Redesigning a helical minibinder against a bacterial transcriptional repressor

The surface that this binder covers is mostly greasy. A helix of the target presents a row of aromatic and aliphatic side chains, and a neighbouring strand and its loops close off one side of that patch. Around the edge, the character changes to acidic residues and exposed backbone. The target is a transcriptional repressor from an Acidimicrobiia bacterium, and the binder is a 63-residue minibinder built from three helices. Every structure and every binding outcome described here was computed from models of the two proteins together; nothing was measured.

Target sequence: MSRLRLDAFLDAMRQGGLRITTPRRIIARNLLAMDGHVTGQRLAQRVRNEAPEIDESTVYRFLDSVSALGLTVHRQLDSGPAVHHLADDAHVHLICTNCGQLQEVPESAFRMLTTEFTNQYGFTIRPEQFAVEGLCASCVDDASG

Starting binder: MSRKERRRERIRKLIEYLKTKPPEIALFNAIVTLMVAIRAGASEETVRTLANAVTYFSRKVAQ

Predicted structure:
Amino acid sequence: MSRLRLDAFLDAMRQGGLRITTPRRIIARNLLAMDGHVTGQRLAQRVRNEAPEIDESTVYRFLDSVSALGLTVHRQLDSGPAVHHLADDAHVHLICTNCGQLQEVPESAFRMLTTEFTNQYGFTIRPEQFAVEGLCASCVDDASG
Amino acid sequence: MSRKERRRERIRKLIEYLKTKPPEIALFNAIVTLMVAIRAGASEETVRTLANAVTYFSRKVAQ
Repeated sequence: MSRLRLDAFLDAMRQGGLRITTPRRIIARNLLAMDGHVTGQRLAQRVRNEAPEIDESTVYRFLDSVSALGLTVHRQLDSGPAVHHLADDAHVHLICTNCGQLQEVPESAFRMLTTEFTNQYGFTIRPEQFAVEGLCASCVDDASG
Repeated sequence: MSRKERRRERIRKLIEYLKTKPPEIALFNAIVTLMVAIRAGASEETVRTLANAVTYFSRKVAQ
């Protein structure tokens, strides 16, 4: 990850009215280092490994703050913790309602289906803004035994 | 409880859960689950059950 990306994120935080403290800089750096998706628990673990003095509640408050500024988006999953993404990271979360497995799939994998929903039903689905709940391959496929 | 009976129960539970969602979301999630099942090589019974669910939710979405 380039320093330019971190600097841009910190600048966006400043423009949103957040002071850049040492804990917030550390949390932001770790958030950016976690490509794809992050839960508050995973981020807190990574931050604590680098800076043990930063407690978990500080990480959750950071995530709330940057989400309120629109720098991240998150999903409130029925069977799991909230998953946070950078605002321009277009991924879809698939969650298995049986086993809780979470899979991250590029938004492009759903483009044909979302286009068909718009064409057929006049309904625009934005799968990056919610969890797609179903069954994973293991839970839907009762492998021949 | 057999493996087939446990599989049927998982699919039934999903379909009942999806009935609690807005019909457009239920339909989308049912279609995605059907696609997963087809790619996984799921049994004819499983594919048929999910396809019936897709049909059911499609009718719910219809104007």

In the starting model, the binder's second helix lay over the greasy patch. Its F28 sat among the target's L113, T114, F117, I125 and V132, with L27, I31 and V32 beside it, while V36, A37 and A40 continued along the target's C136, A137 and V140. The first helix ran past the target's T97, E133 and L135 towards D142. The third helix contributed less, mainly through S58 and V61 at the target's Y121. Each trial below was compared with the working design, meaning the best design so far.

Trial 1 was R10→N, on the first helix. R10 lay against the target's N98 and C139, and its side chain hydrogen-bonded to the backbone of C139. Swapped into the working design, the substitution was predicted not to alter binding, and the arginine stayed. N10 kept the hydrogen bond to the C139 backbone and rested on L135 instead. A shorter polar side chain could evidently still make that bond in the model, though this trial alone could not show how much the bond was worth.

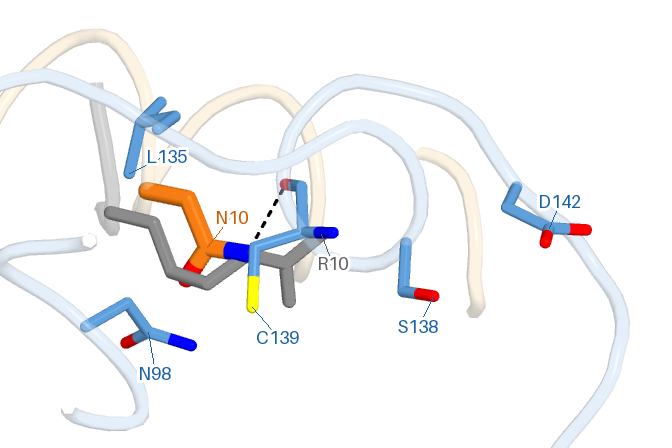
Close-up of R10→N near target residues N98, L135, S138, C139 and D142, with the old side chain in gray, the new one in orange and the target's residues in blue. Here and below, any dashes link polar atoms that lie close in one sampled model; the text follows the consensus of the predictions, so the two can differ.

Trial 2 was V36→S, on the second helix, where V36 sat against the target's C136 and A137. This variant was predicted to be destabilizing for binding, and it was dropped. S36 made no lasting contact with the target. Elsewhere, R10 reached L135 and F28 reached F130, but N29 lost its packing against E133. The likely reason is that a small polar hydroxyl is a poor replacement for a greasy side chain on this part of the surface.

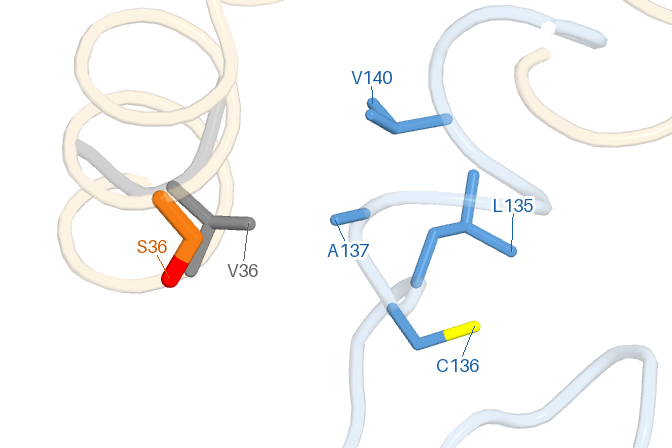
Close-up of V36→S with target residues L135, C136, A137 and V140.

Trial 3 was V32→S, one turn earlier on the same helix. V32 nestled against the target's F110 and V132. Put simply, the substitution was predicted to make the binder stick to the target less tightly, so V32 was kept. S32 was left with only marginal contact with L94, F110 and V132, and an added contact between F28 and F110 did not make up for it. Serine is smaller and more polar than valine, which probably costs greasy contact here.

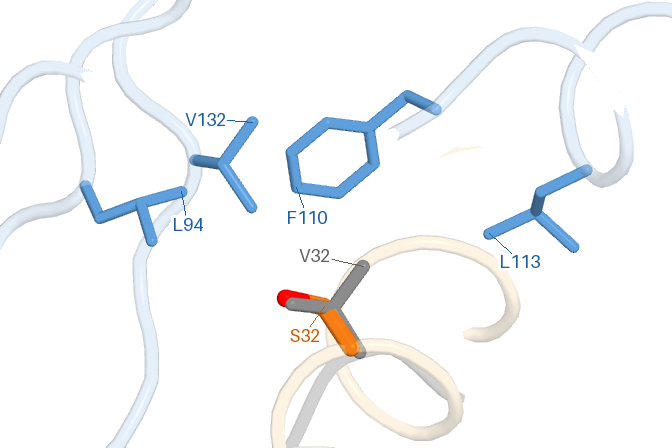
Close-up of V32→S with target residues L94, F110, L113 and V132.

Trial 4 was T46→S, on the third helix, where T46 only grazed the target's V140. Against the target, the variant was predicted to be no change from the working design, which carried on with T46. S46 grazed V140 in the same way, while R3 picked up G145 and I11 picked up L135. Removing one methyl group from a residue at the fringe would be expected to matter little.

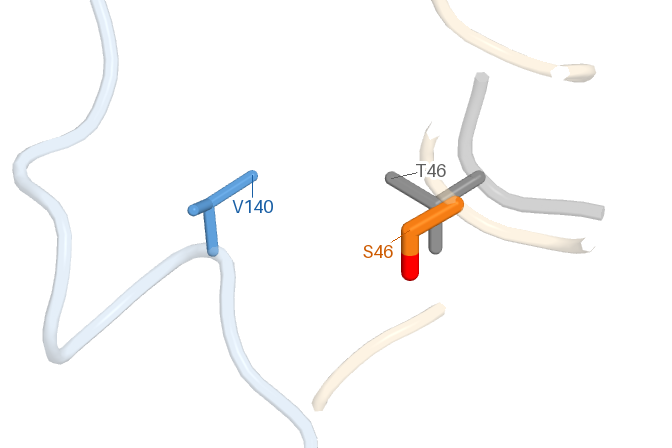
Close-up of T46→S with target residue V140.

Trial 5 was F28→I, at the centre of the greasy patch, where F28 touched L113, T114, F117, I125 and V132 of the target. The substitution appeared, in the predictions, to compromise binding, and F28 was retained. The model did not place I28 reliably, so its new contacts cannot be described. Isoleucine is greasy too, but it lacks the broad aromatic ring, and that is the probable loss in a site lined with phenylalanines.

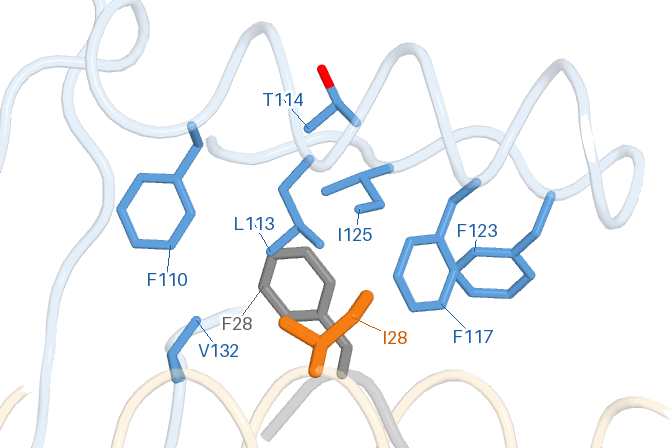
Close-up of F28→I with target residues F110, L113, T114, F117, F123, I125 and V132.

Trial 6 returned to position 10 with R10→Y, replacing the arginine that touched N98 and C139 and hydrogen-bonded to the C139 backbone. In the working design, this change was predicted to leave binding unaltered, and R10 stayed again. Y10 lay against N98, L135 and C139 without the hydrogen bond, and R3 lost its contact with D142. The added contact with L135 may have offset what was lost.

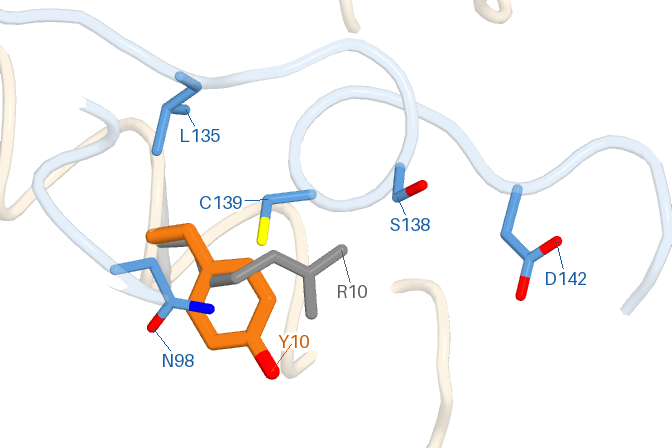
Close-up of R10→Y with target residues N98, L135, S138, C139 and D142.

Trial 7 was Y17→R, on the first helix. Y17 rested on the target's T97 and E133 and hydrogen-bonded to E133. This variant was predicted to be stabilizing for binding, and R17 entered the working design. It kept both neighbours and formed a salt bridge with E133. R10 also gained L135 and F28 gained F110, while L14 lost T97. The simplest inference is that a positive charge suits the target's glutamate better than a neutral phenol does.

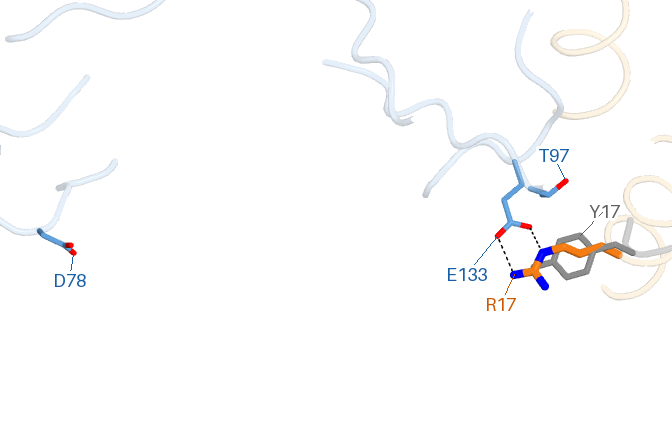
Close-up of Y17→R with target residues D78, T97 and E133.

Trial 8 was S58→E, on the third helix, where S58 made a hydrogen bond to the target's Y121. Put simply, the substitution was predicted to make the binder stick more tightly, and E58 was carried forward. It kept the hydrogen bond to Y121 and also lay against that residue. The longer side chain probably helped by covering more of the tyrosine while remaining polar.

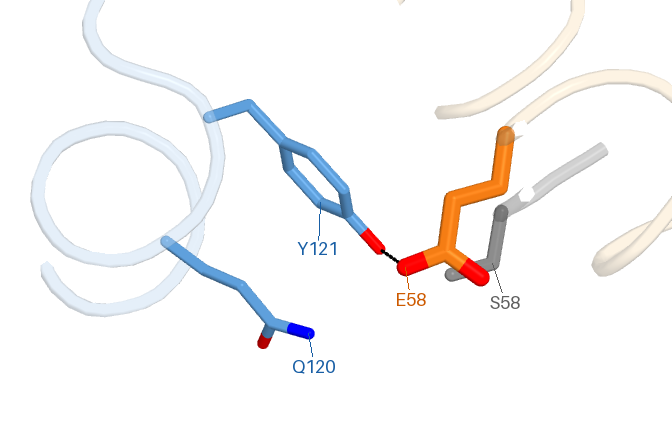
Close-up of S58→E with target residues Q120 and Y121.

Trial 9 was L14→V, on the first helix, where L14 sat against the target's G134 and L135. The comparison came out as no predicted change from the working design, and L14 stayed. V14 touched the same two residues, R17 gained packing on T97, and R10 lost L135. Both side chains are greasy and differ by one carbon, which fits the small effect.

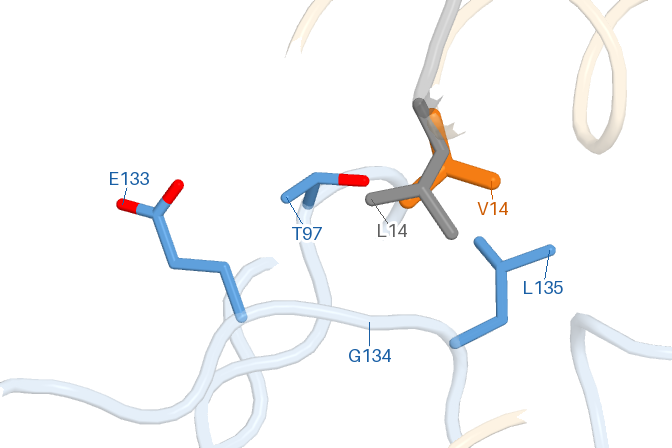
Close-up of L14→V with target residues T97, E133, G134 and L135.

Trial 10 was R10→I. In the working design, R10 now touched N98, L135 and C139, hydrogen-bonded to the C139 backbone and formed a salt bridge with D142. The substitution appeared neutral in the predictions, and R10 was kept. I10 retained only N98 and L135, while T33 gained L135. Since the polar links vanished without a predicted penalty, their net value was probably small.

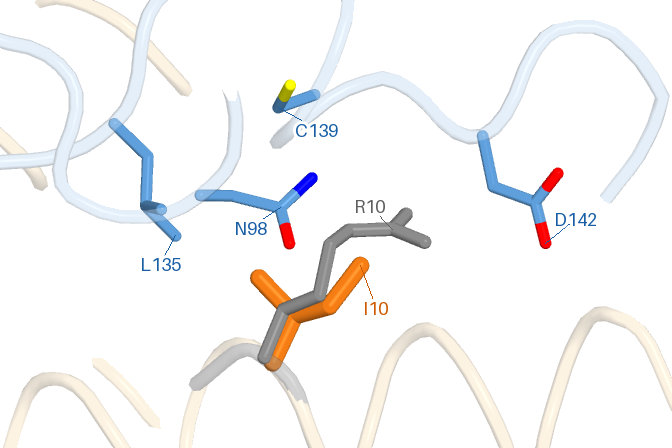
Close-up of R10→I with target residues N98, L135, C139 and D142.

Trial 11 was I11→V, on the first helix, where I11 made only slight contact with the target's L135. Placed in the working design, the change was predicted not to affect binding, and I11 remained. V11 made the same slight contact. One greasy side chain had replaced another at the margin, so little difference would be expected.

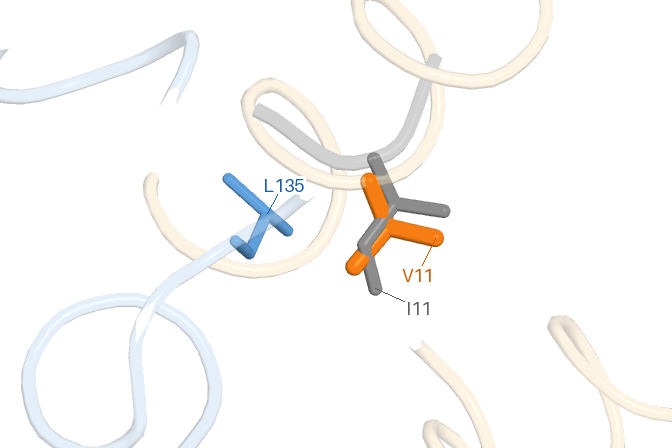
Close-up of I11→V with target residue L135.

Trial 12 combined I25→V + F28→M + S43→A. I25 sat on the target's I125 and F130; F28 now touched F110, L113, T114, F117, I125, P127, F130 and V132; and S43 skimmed D141. The combination was predicted to be strongly destabilizing for binding and was rejected. V25 kept only F130, M28 kept only F110, L113, F117 and I125, and A43 was as peripheral as before. E58 also lost its packing on Y121. Losing the ring at position 28 is a plausible contributor, in line with F28→I, but the three substitutions were not separated.

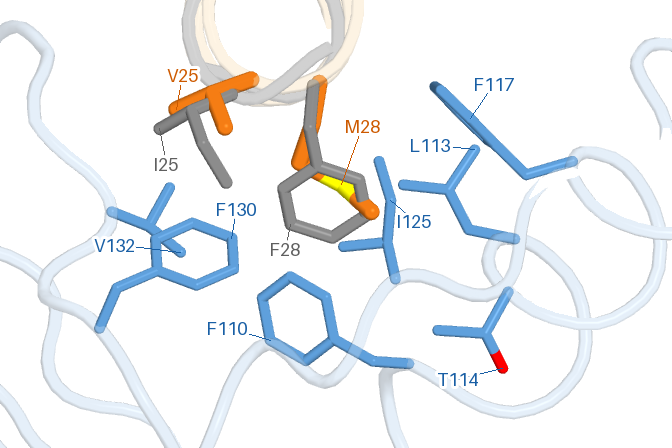
Close-up of F28→M and I25→V with target residues F110, L113, T114, F117, I125, F130 and V132.

Trial 13 was E58→A, removing the glutamate that hydrogen-bonded to the target's Y121 and lay against it. Put simply, the binder was predicted to stick to the target far less tightly, and E58 was kept. A58 had only a faint contact with Y121. Alanine is too short to cover the tyrosine and has no polar group to offer it, which probably accounts for the drop.

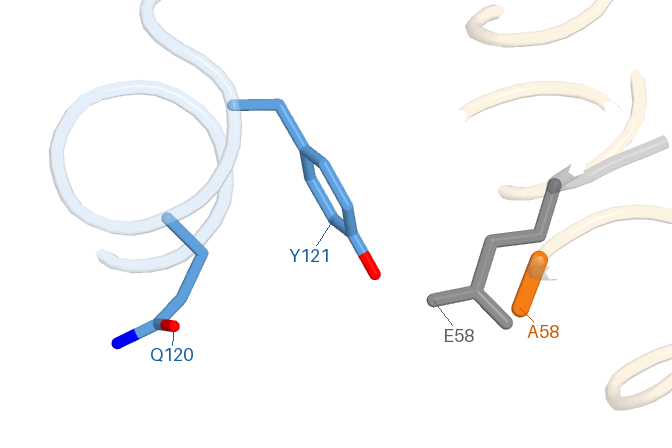
Close-up of E58→A with target residues Q120 and Y121.

Trial 14 combined L27→I + V32→I + A42→E. L27 touched the target's F117 and Y121, V32 touched F110 and V132, and A42 sat at the edge near V140 and D141. Against the target, this was predicted to be a large regression from the working design, which did not change. None of the three new side chains was placed reliably, so the contacts do not explain the result. E42 would bring a negative charge near D141, a possible cost, but no single substitution can be blamed.

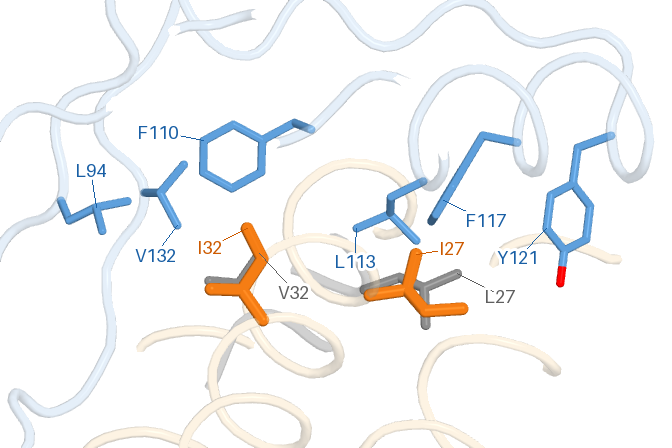
Close-up of V32→I and L27→I with target residues L94, F110, L113, F117, Y121 and V132.

Trial 15 combined E24→W + T46→S + A62→M. E24 rested on the target's F123, T46 grazed V140, and A62 had no lasting contact. Together, the substitutions appeared to boost binding in the predictions, and all three were carried forward. W24 spread over F117, Y121 and F123, M62 reached Y121, and S46 still grazed V140. L14 also gained T97 and M35 gained L113. Large greasy side chains beside an aromatic cluster are the likely source of the gain, but W24 and M62 were not tested apart. T46→S alone had been neutral in an earlier design.

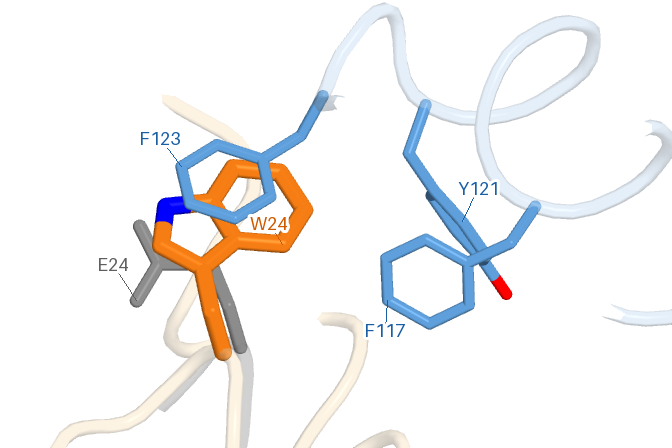
Close-up of E24→W with target residues F117, Y121 and F123.

Trial 16 was E58→D. In the working design, E58 hydrogen-bonded to the target's Q120 and Y121 and lay against Y121. Swapped in, the aspartate was predicted to impair binding, and E58 stayed. D58 kept only the hydrogen bond to Y121. I31 gained L113, V32 gained F110 and V61 gained Y121, while L14 lost T97 and M35 lost L113. The charge was unchanged, so the shorter side chain is the likely problem.

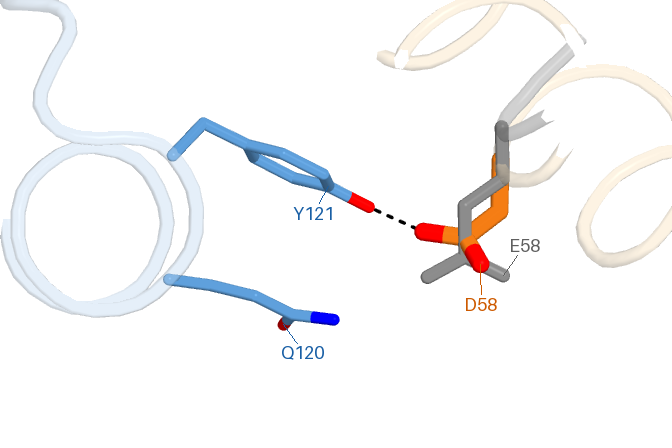
Close-up of E58→D with target residues Q120 and Y121.

The best design was therefore the one that emerged from trial 15, carrying Y17→R, S58→E, E24→W, T46→S and A62→M. It was predicted to bind far better than the starting binder, and its interface was modelled with confidence.

Final binder: MSRKERRRERIRKLIERLKTKPPWIALFNAIVTLMVAIRAGASEESVRTLANAVTYFERKVMQ

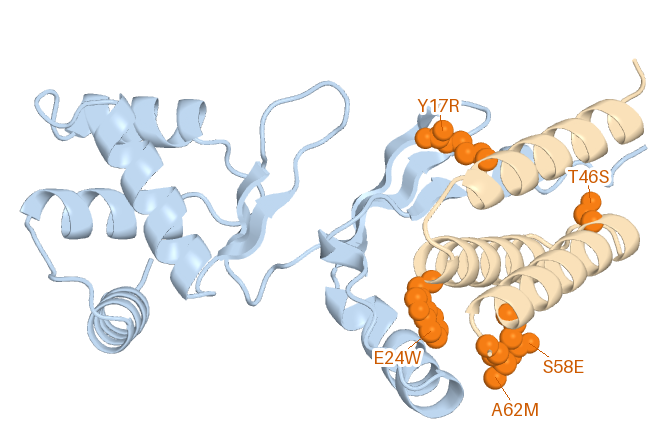
The whole final complex, with the target in pale blue, the binder in pale orange and the side chains that differ from the start shown as orange spheres.

Taken together, the predictions favor a binder whose second helix fills the target's greasy patch. Position 28 carries much of that interface and seems to need an aromatic ring: isoleucine was worse there, and methionine was part of a much worse combination. Positions 32 and 36 favor valine over serine, since small polar side chains gave up greasy contact. The combined failure that included L27→I and V32→I is a reason for caution at those positions, not proof against either change.

Around the rim, the predictions favor matching the chemistry of each neighbour. Position 17 did better with arginine, facing the target's E133, than with tyrosine. Position 58 favors glutamate, which is long enough to lie against Y121 and still hydrogen-bond; serine, alanine and aspartate all did less well. A tryptophan at 24 and a methionine at 62 look useful beside F117, Y121 and F123, although their separate shares are unknown.

Other positions were forgiving. Position 10 accepted arginine, asparagine, tyrosine or isoleucine with little predicted difference, and conservative trims at 11, 14 and 46 were likewise neutral. What to avoid, on this evidence, is putting small polar groups against the greasy patch, giving up the ring at 28, or shortening the side chain that reaches Y121.